The starting design is a 119-residue nanobody modelled against a helical surface of ClpS, the ATP-dependent Clp protease adapter protein, from an unclassified member of the Planctomycetota.

Target sequence: MPGTIVLDEPETVDEERLAPLWKVICHDDPITTMEFVVDMLTKIFRQPMPRAMELMLRVHMQGSAVIGLWPESVARKKVNRAHAMARAQLFPLTLSLEKDE

Starting nanobody: EVQLVESGGGVVQPGGSLRLSCAASGSISRLSVMAWYRQAPGKQRELVALIFYSGASKSADSVKGRFTISRVNAKDTVYLQMNSLRPEDTALYYCYMLQVLRGELLAYWGQGTLVTVSS

Folding the sequences together gives this model.
Amino acid sequence: MPGTIVLDEPETVDEERLAPLWKVICHDDPITTMEFVVDMLTKIFRQPMPRAMELMLRVHMQGSAVIGLWPESVARKKVNRAHAMARAQLFPLTLSLEKDE
Amino acid sequence: EVQLVESGGGVVQPGGSLRLSCAASGSISRLSVMAWYRQAPGKQRELVALIFYSGASKSADSVKGRFTISRVNAKDTVYLQMNSLRPEDTALYYCYMLQVLRGELLAYWGQGTLVTVSS
């Protein structure tokens, strides 16, 4: 299978739009507060507040939830920032990446 | 089943104050968020303020410094103290709750209470 993605736009486009997308998954833990999760989702992942509240509660209900899809490099940067934000407050919040296939 | 009953709406002059109350009845989880939304005529419903079970809260930029959300968990009641009211605050105000109860994600809306700010 070729890994090349055919461009469908007229000019040079953001290479992140051409790359395979990755799921960013937020995992539940007994320490991280609900307000921190909502803050992280809105500030780092730009989730509208109604969606952030829903995702936060879904993480608690299901043990994890998919936040969204991003190109790998963008997803890794967001995950690293989220972990740094969490560790600064001594929260063990963990996000993971999974290729969207 | 949870029911949300709002009260405290009314007509007030610009610069005035109102306090909205929302009493929740039924099974309320500590895995819950309560909020106030508002909808002005011809506009989409927008979040005004939210509060977690812990008491931590957030407000929309348009109302920061003027509106304060609070809750009393023992009464299952959330409040919105609205100060320095402006004509653009005129709207139908809705109480909202999102919770996890017995493994289900459940959303609840009140019927709304009207706030009119006019001279």

Numbering is sequential along each chain. In CDR2, Phe52 rests against target Met34, Glu35, Val38 and Met56, Leu50 covers target Met49 and Met53, and Lys58 forms a salt bridge with target Asp39. In CDR3, Leu98, Val100 and Leu105 gather around target Leu57. All structures and binding outcomes here are computed, not measured.

## Arg30 and Val100

With Arg30 to Ser and Val100 to Ile, the running best is predicted to remain much the better binder. Arg30 only grazes target Met34, while Val100 lies against target Leu57 and Met61. Isoleucine might crowd that spot, but the variant has no reliable pose to confirm this.

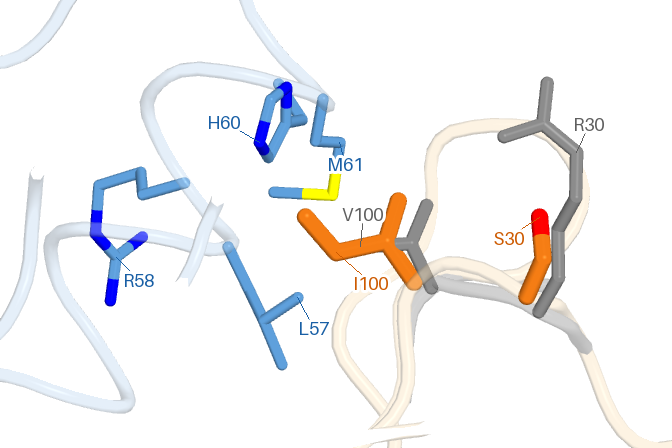
Val100 to Ile and Arg30 to Ser on the earlier pose near target Leu57 and Met61, with old side chains gray, new ones orange and target residues blue. The close-ups each come from a single predicted structure, whose polar contacts are dashed; a bond that most other predictions lack is treated as absent in the text.

## Gly103 and Leu105

The predicted verdict on Gly103 to Phe and Leu105 to Asp is sharply worsened binding, with no dependable pose. Gly103 skims target Met61, and Leu105 contacts target Glu54, Leu57 and Met61. Aspartate plausibly suits neither the greasy residues nor the neighbouring acid.

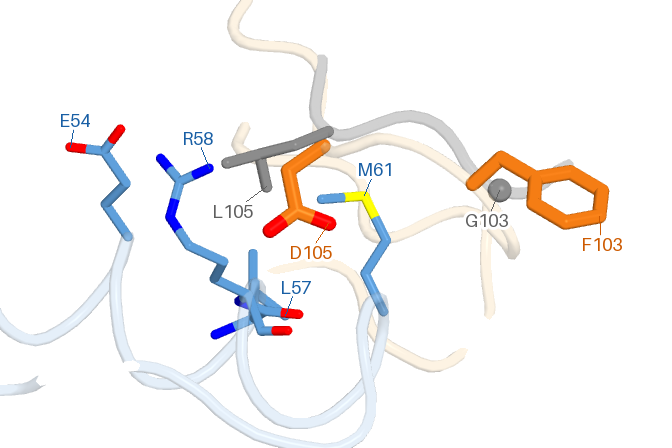
Leu105 to Asp and Gly103 to Phe on the earlier pose, near target Glu54, Leu57 and Met61.

## Arg30 and Val100 revisited

The variant with Arg30 to Lys and Val100 to Asn is modelled as highly detrimental and cannot be placed confidently. Lysine preserves the charge, whereas asparagine brings a polar amide to target Leu57 and Met61, perhaps the costlier mutation.

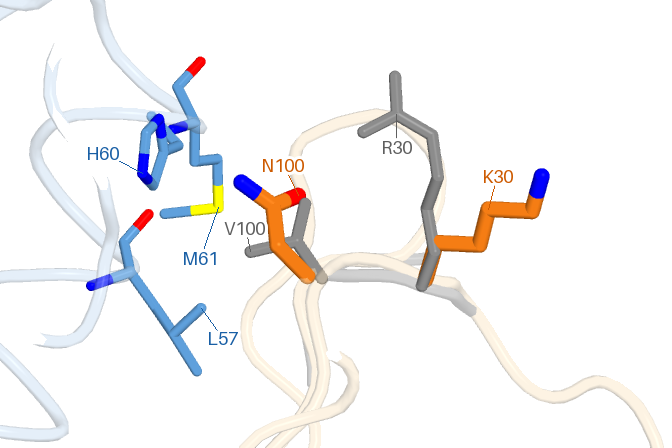
Val100 to Asn and Arg30 to Lys on the earlier pose, near target Leu57 and Met61.

## Leu31 and Glu104

For this binder, Leu31 to Glu with Glu104 to Asp is expected to hinder binding severely. Leu31 leans on target His60, and Glu104 brushes target Met61. The variant's pose is too uncertain to reveal which mutation matters.

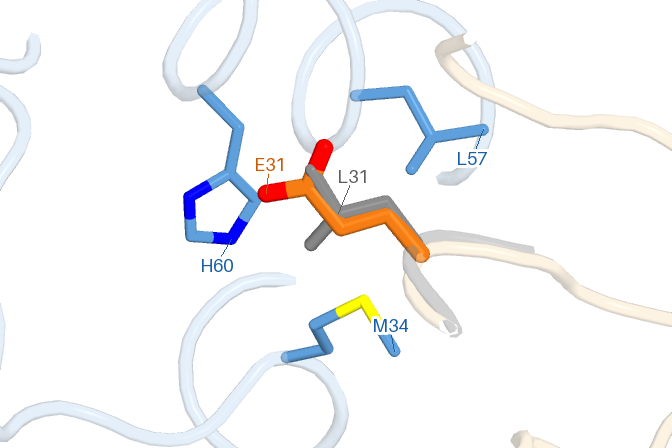
Leu31 to Glu on the earlier pose, near target Met34, Leu57 and His60.

## Tyr53 and Val100

With Tyr53 to Phe and Val100 to Ala, the running best is predicted to be outperformed, and this variant replaces it. Neither aromatic residue holds a steady contact. Alanine keeps target Met61 but releases Leu57, while binder Leu105 gains target Arg58. A smaller side chain may let CDR3 settle better, though neither mutation is tested alone.

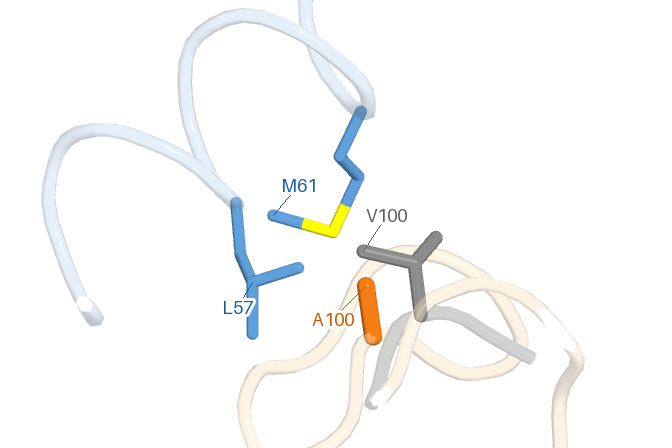
Val100 to Ala, beside target Leu57 and Met61.

## Phe52 and Glu104

For Phe52 to Trp with Glu104 to Asp, the computed verdict is much poorer binding. Tryptophan retains target Met34, Val38 and Met56, loses Glu35, and reaches Met53 and Leu57. Either acid at 104 merely brushes target Met61. The larger ring's wider reach need not mean a better fit.

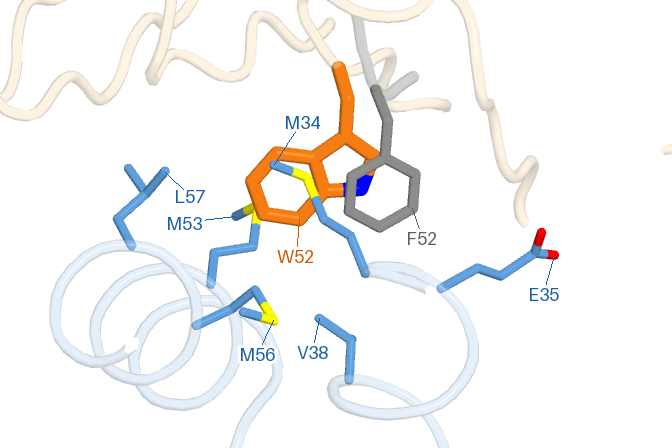
Phe52 to Trp, among target Met34, Glu35, Val38, Met53, Met56 and Leu57.

## Ser32 and Phe52

Combining Ser32 to Gly with Phe52 to Tyr is modelled as strongly detrimental, leaving no trustworthy pose. Ser32 has only marginal contact with target Leu57. Glycine may loosen CDR1, and tyrosine's hydroxyl may sit poorly in the largely nonpolar site around target Val38.

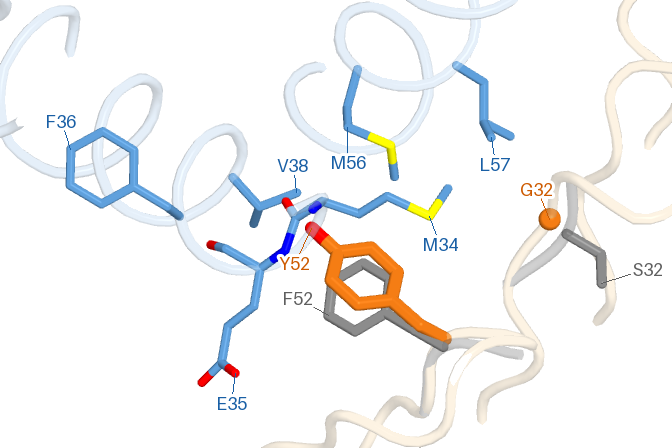
Phe52 to Tyr and Ser32 to Gly on the earlier pose, near target Met34, Val38 and Leu57.

## Leu50 and Phe52

Leu50 to Val with Phe52 to Thr is expected to hinder binding. The nanobody docks differently: position 50 trades target Met49 and Met53 for Met34, and position 52 leaves its site around target Val38 for Leu57. The smaller pair probably cannot fill the original space.

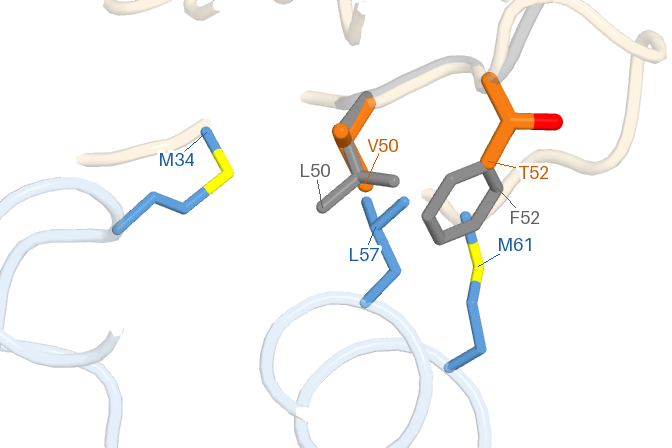
Phe52 to Thr and Leu50 to Val, with the old binder laid onto the new pose, near target Met34 and Leu57.

## Leu31 and Phe53

With Leu31 to Phe and Phe53 to Arg, the running best is predicted to be surpassed, so both mutations are carried forward. Position 31 gives up target His60, and neither new side chain has a steady contact, so any benefit appears indirect. The pose shifts: binder Ser54 gains a hydrogen bond to target Glu35, and framework Leu47 gains target Pro50 and Met53. Binder Phe52, Ala56 and Leu98 lose target Met56, Glu35 and Met53, respectively.

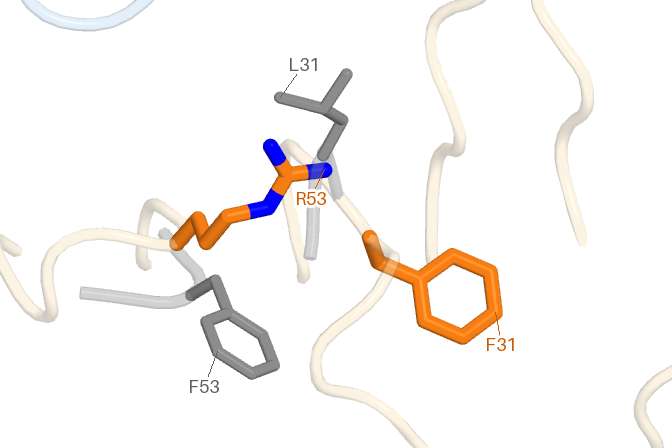
Leu31 to Phe and Phe53 to Arg, with the old binder laid onto the new pose and no target residue close enough to draw.

## Ser32 and Ser54

The predicted verdict on Ser32 to Asn and Ser54 to Asn is greatly worsened binding. Position 32 grazes target Met34 either way. Asn54 still touches target Glu35 but loses serine's hydrogen bond, suggesting that the short hydroxyl has the better geometry.

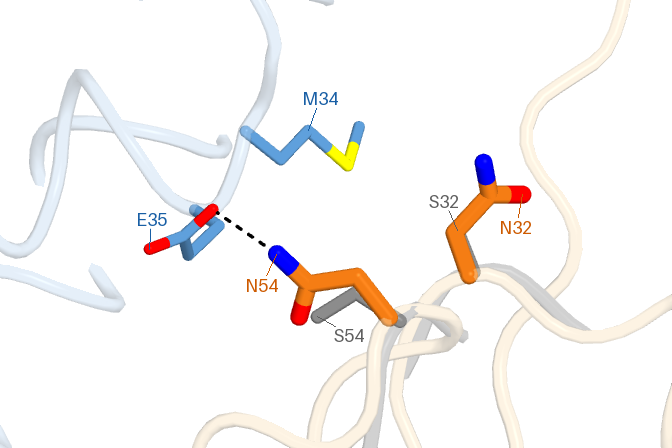
Ser54 to Asn and Ser32 to Asn, beside target Met34 and Glu35.

## Leu101 and Gly103

The variant with Leu101 to Ile and Gly103 to Lys is modelled as roughly equivalent, and the running best stays. Position 103 remains at the fringe of target His60 and Met61. The backbone hydrogen bonds from binder 101 and 104 to target His60 disappear, as does Ala100's contact with target Met34. Why these losses cost so little is unclear.

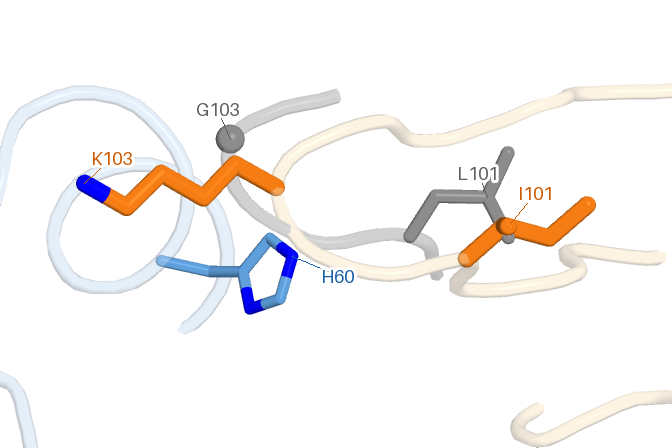
Gly103 to Lys and Leu101 to Ile, near target His60.

## Phe52 and Lys58

Phe52 to Tyr with Lys58 to Val is expected to hinder binding heavily, and no convincing pose emerges. Lys58 lies along target Val38 and Met49 and pairs with Asp39. Valine cannot form that salt bridge, which may compound any cost of tyrosine's hydroxyl.

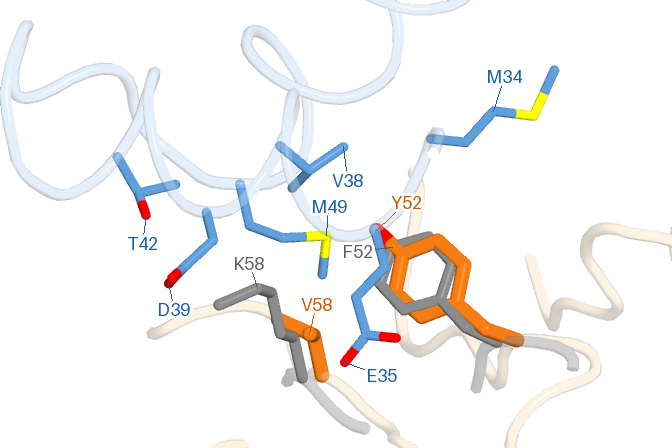
Phe52 to Tyr and Lys58 to Val, near target Glu35, Val38, Asp39 and Met49.

## Phe52 and Glu104 revisited

With Phe52 to Trp and Glu104 to Val, the running best is predicted to stay ahead. Tryptophan adds target Met34 to Glu35 and Val38, but binder Leu50 loses target Met53 and binder Lys58 loses target Val38, as though the ring displaces its neighbours. Position 104 also loses its backbone bond to target His60.

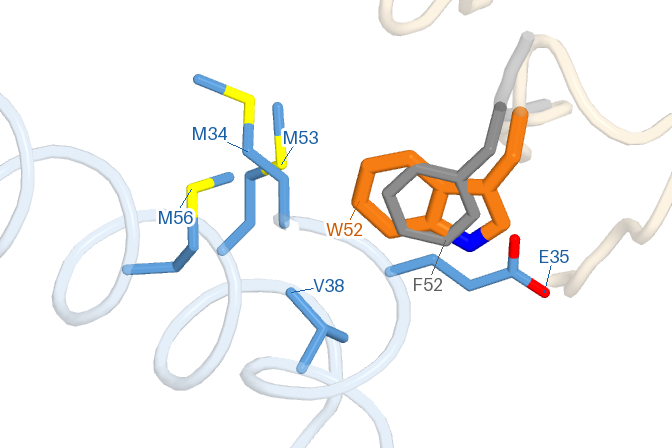
Phe52 to Trp, near target Met34, Glu35, Val38 and Met53.

## Phe52 and Ala100

For Phe52 to Val with Ala100 to Asn, the computed verdict is far weaker binding, without a credible pose. Valine may leave a gap against target Glu35 and Val38, while asparagine puts a polar group where alanine meets target Met34.

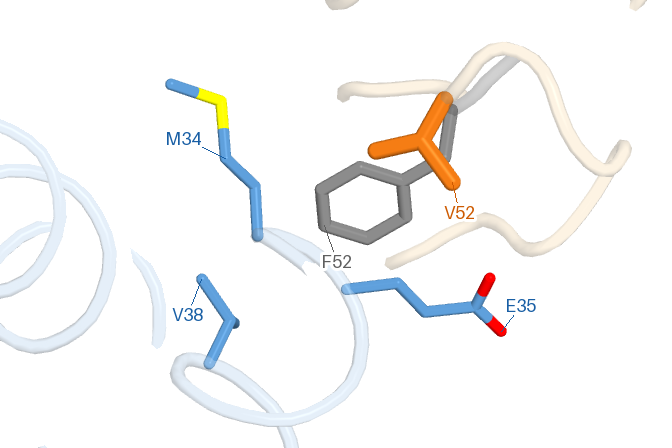
Phe52 to Val on the earlier pose, near target Met34, Glu35 and Val38.

## Leu50 and Phe52 revisited

Pairing Leu50 to Phe with Phe52 to Val is modelled as very detrimental, and the placement is unreliable. A ring over target Met49 and Met53 apparently cannot substitute for one against target Glu35 and Val38.

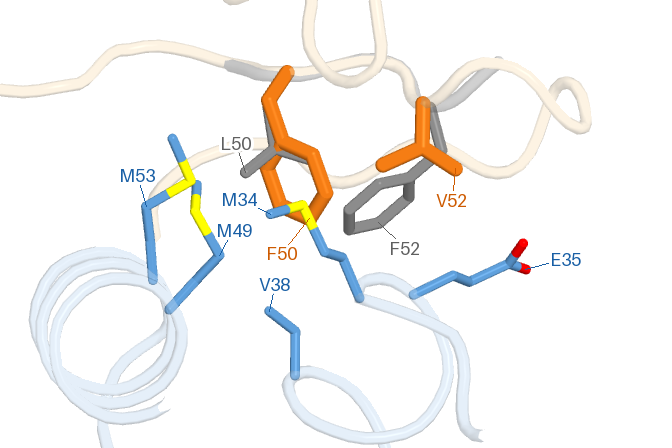
Leu50 to Phe and Phe52 to Val on the earlier pose, near target Val38, Met49 and Met53.

## A further pairing of Phe52 and Glu104

Phe52 to Tyr with Glu104 to Asn is expected to hinder binding considerably. Asn104 keeps the backbone bond to target His60, while tyrosine keeps target Glu35 but loses Val38. That lost hydrophobic contact is a plausible cause, although the charge at 104 also changes.

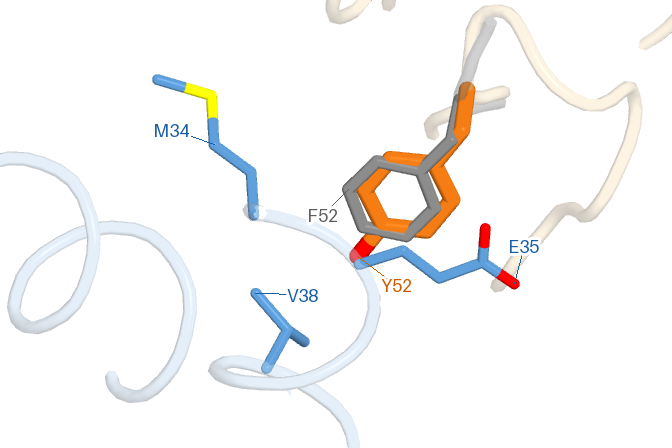
Phe52 to Tyr, near target Met34, Glu35 and Val38.

## Leu98 and Ala100

With Leu98 to Lys and Ala100 to Gly, the running best is predicted to remain far superior, and the variant finds no secure pose. Lysine introduces charge where Leu98 skims target Leu57, and glycine removes the methyl group that meets target Met34. Either could unsettle CDR3.

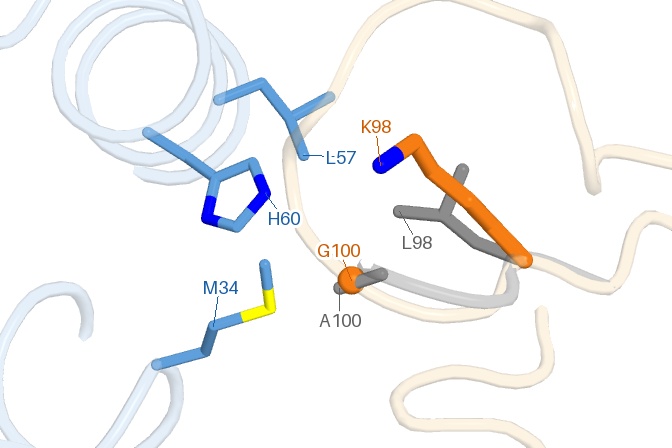
Ala100 to Gly and Leu98 to Lys on the earlier pose, near target Met34, Leu57 and His60.

## What the target wants

The best design overall carries Leu31 to Phe, Tyr53 to Arg and Val100 to Ala. It is predicted to bind far better than the starting nanobody, with moderate confidence in its interface.

Final nanobody: EVQLVESGGGVVQPGGSLRLSCAASGSISRFSVMAWYRQAPGKQRELVALIFRSGASKSADSVKGRFTISRVNAKDTVYLQMNSLRPEDTALYYCYMLQALRGELLAYWGQGTLVTVSS

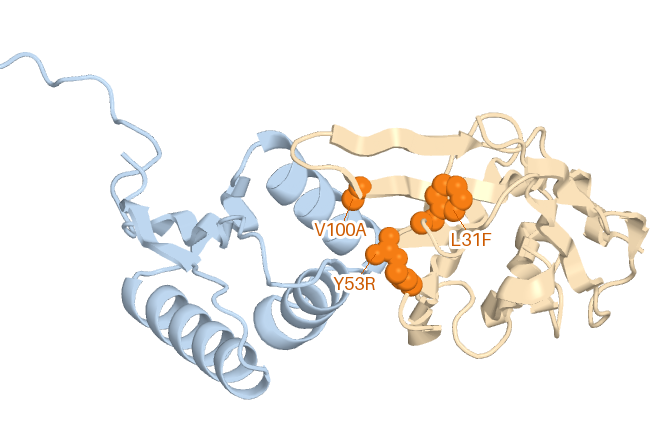
The final complex, with the target pale blue, the binder pale orange and side chains that differ from the start as orange spheres.

The predictions favor hydrophobic cover for this methionine-rich surface: binder Val33, Leu47 and Leu50 over the target's Met49 and Met53 patch, Phe52 against target Val38, a small Ala100 against target Met34, and Leu105 across target Leu57, His60 and Met61. They also favor a short hydroxyl at binder 54 for target Glu35 and a long cation at binder 58 for target Asp39. The CDR3 backbone bonds to target His60 appear more dispensable.

Mutations come in pairs throughout, so individual preferences remain inferences. The most consistent is for phenylalanine at binder 52, since every variant with a larger, smaller or more polar residue there is predicted to bind worse. The predictions also argue against charge at binder 98 or 105, against isoleucine, asparagine or glycine at 100, and against giving up the polar contacts at 54 and 58.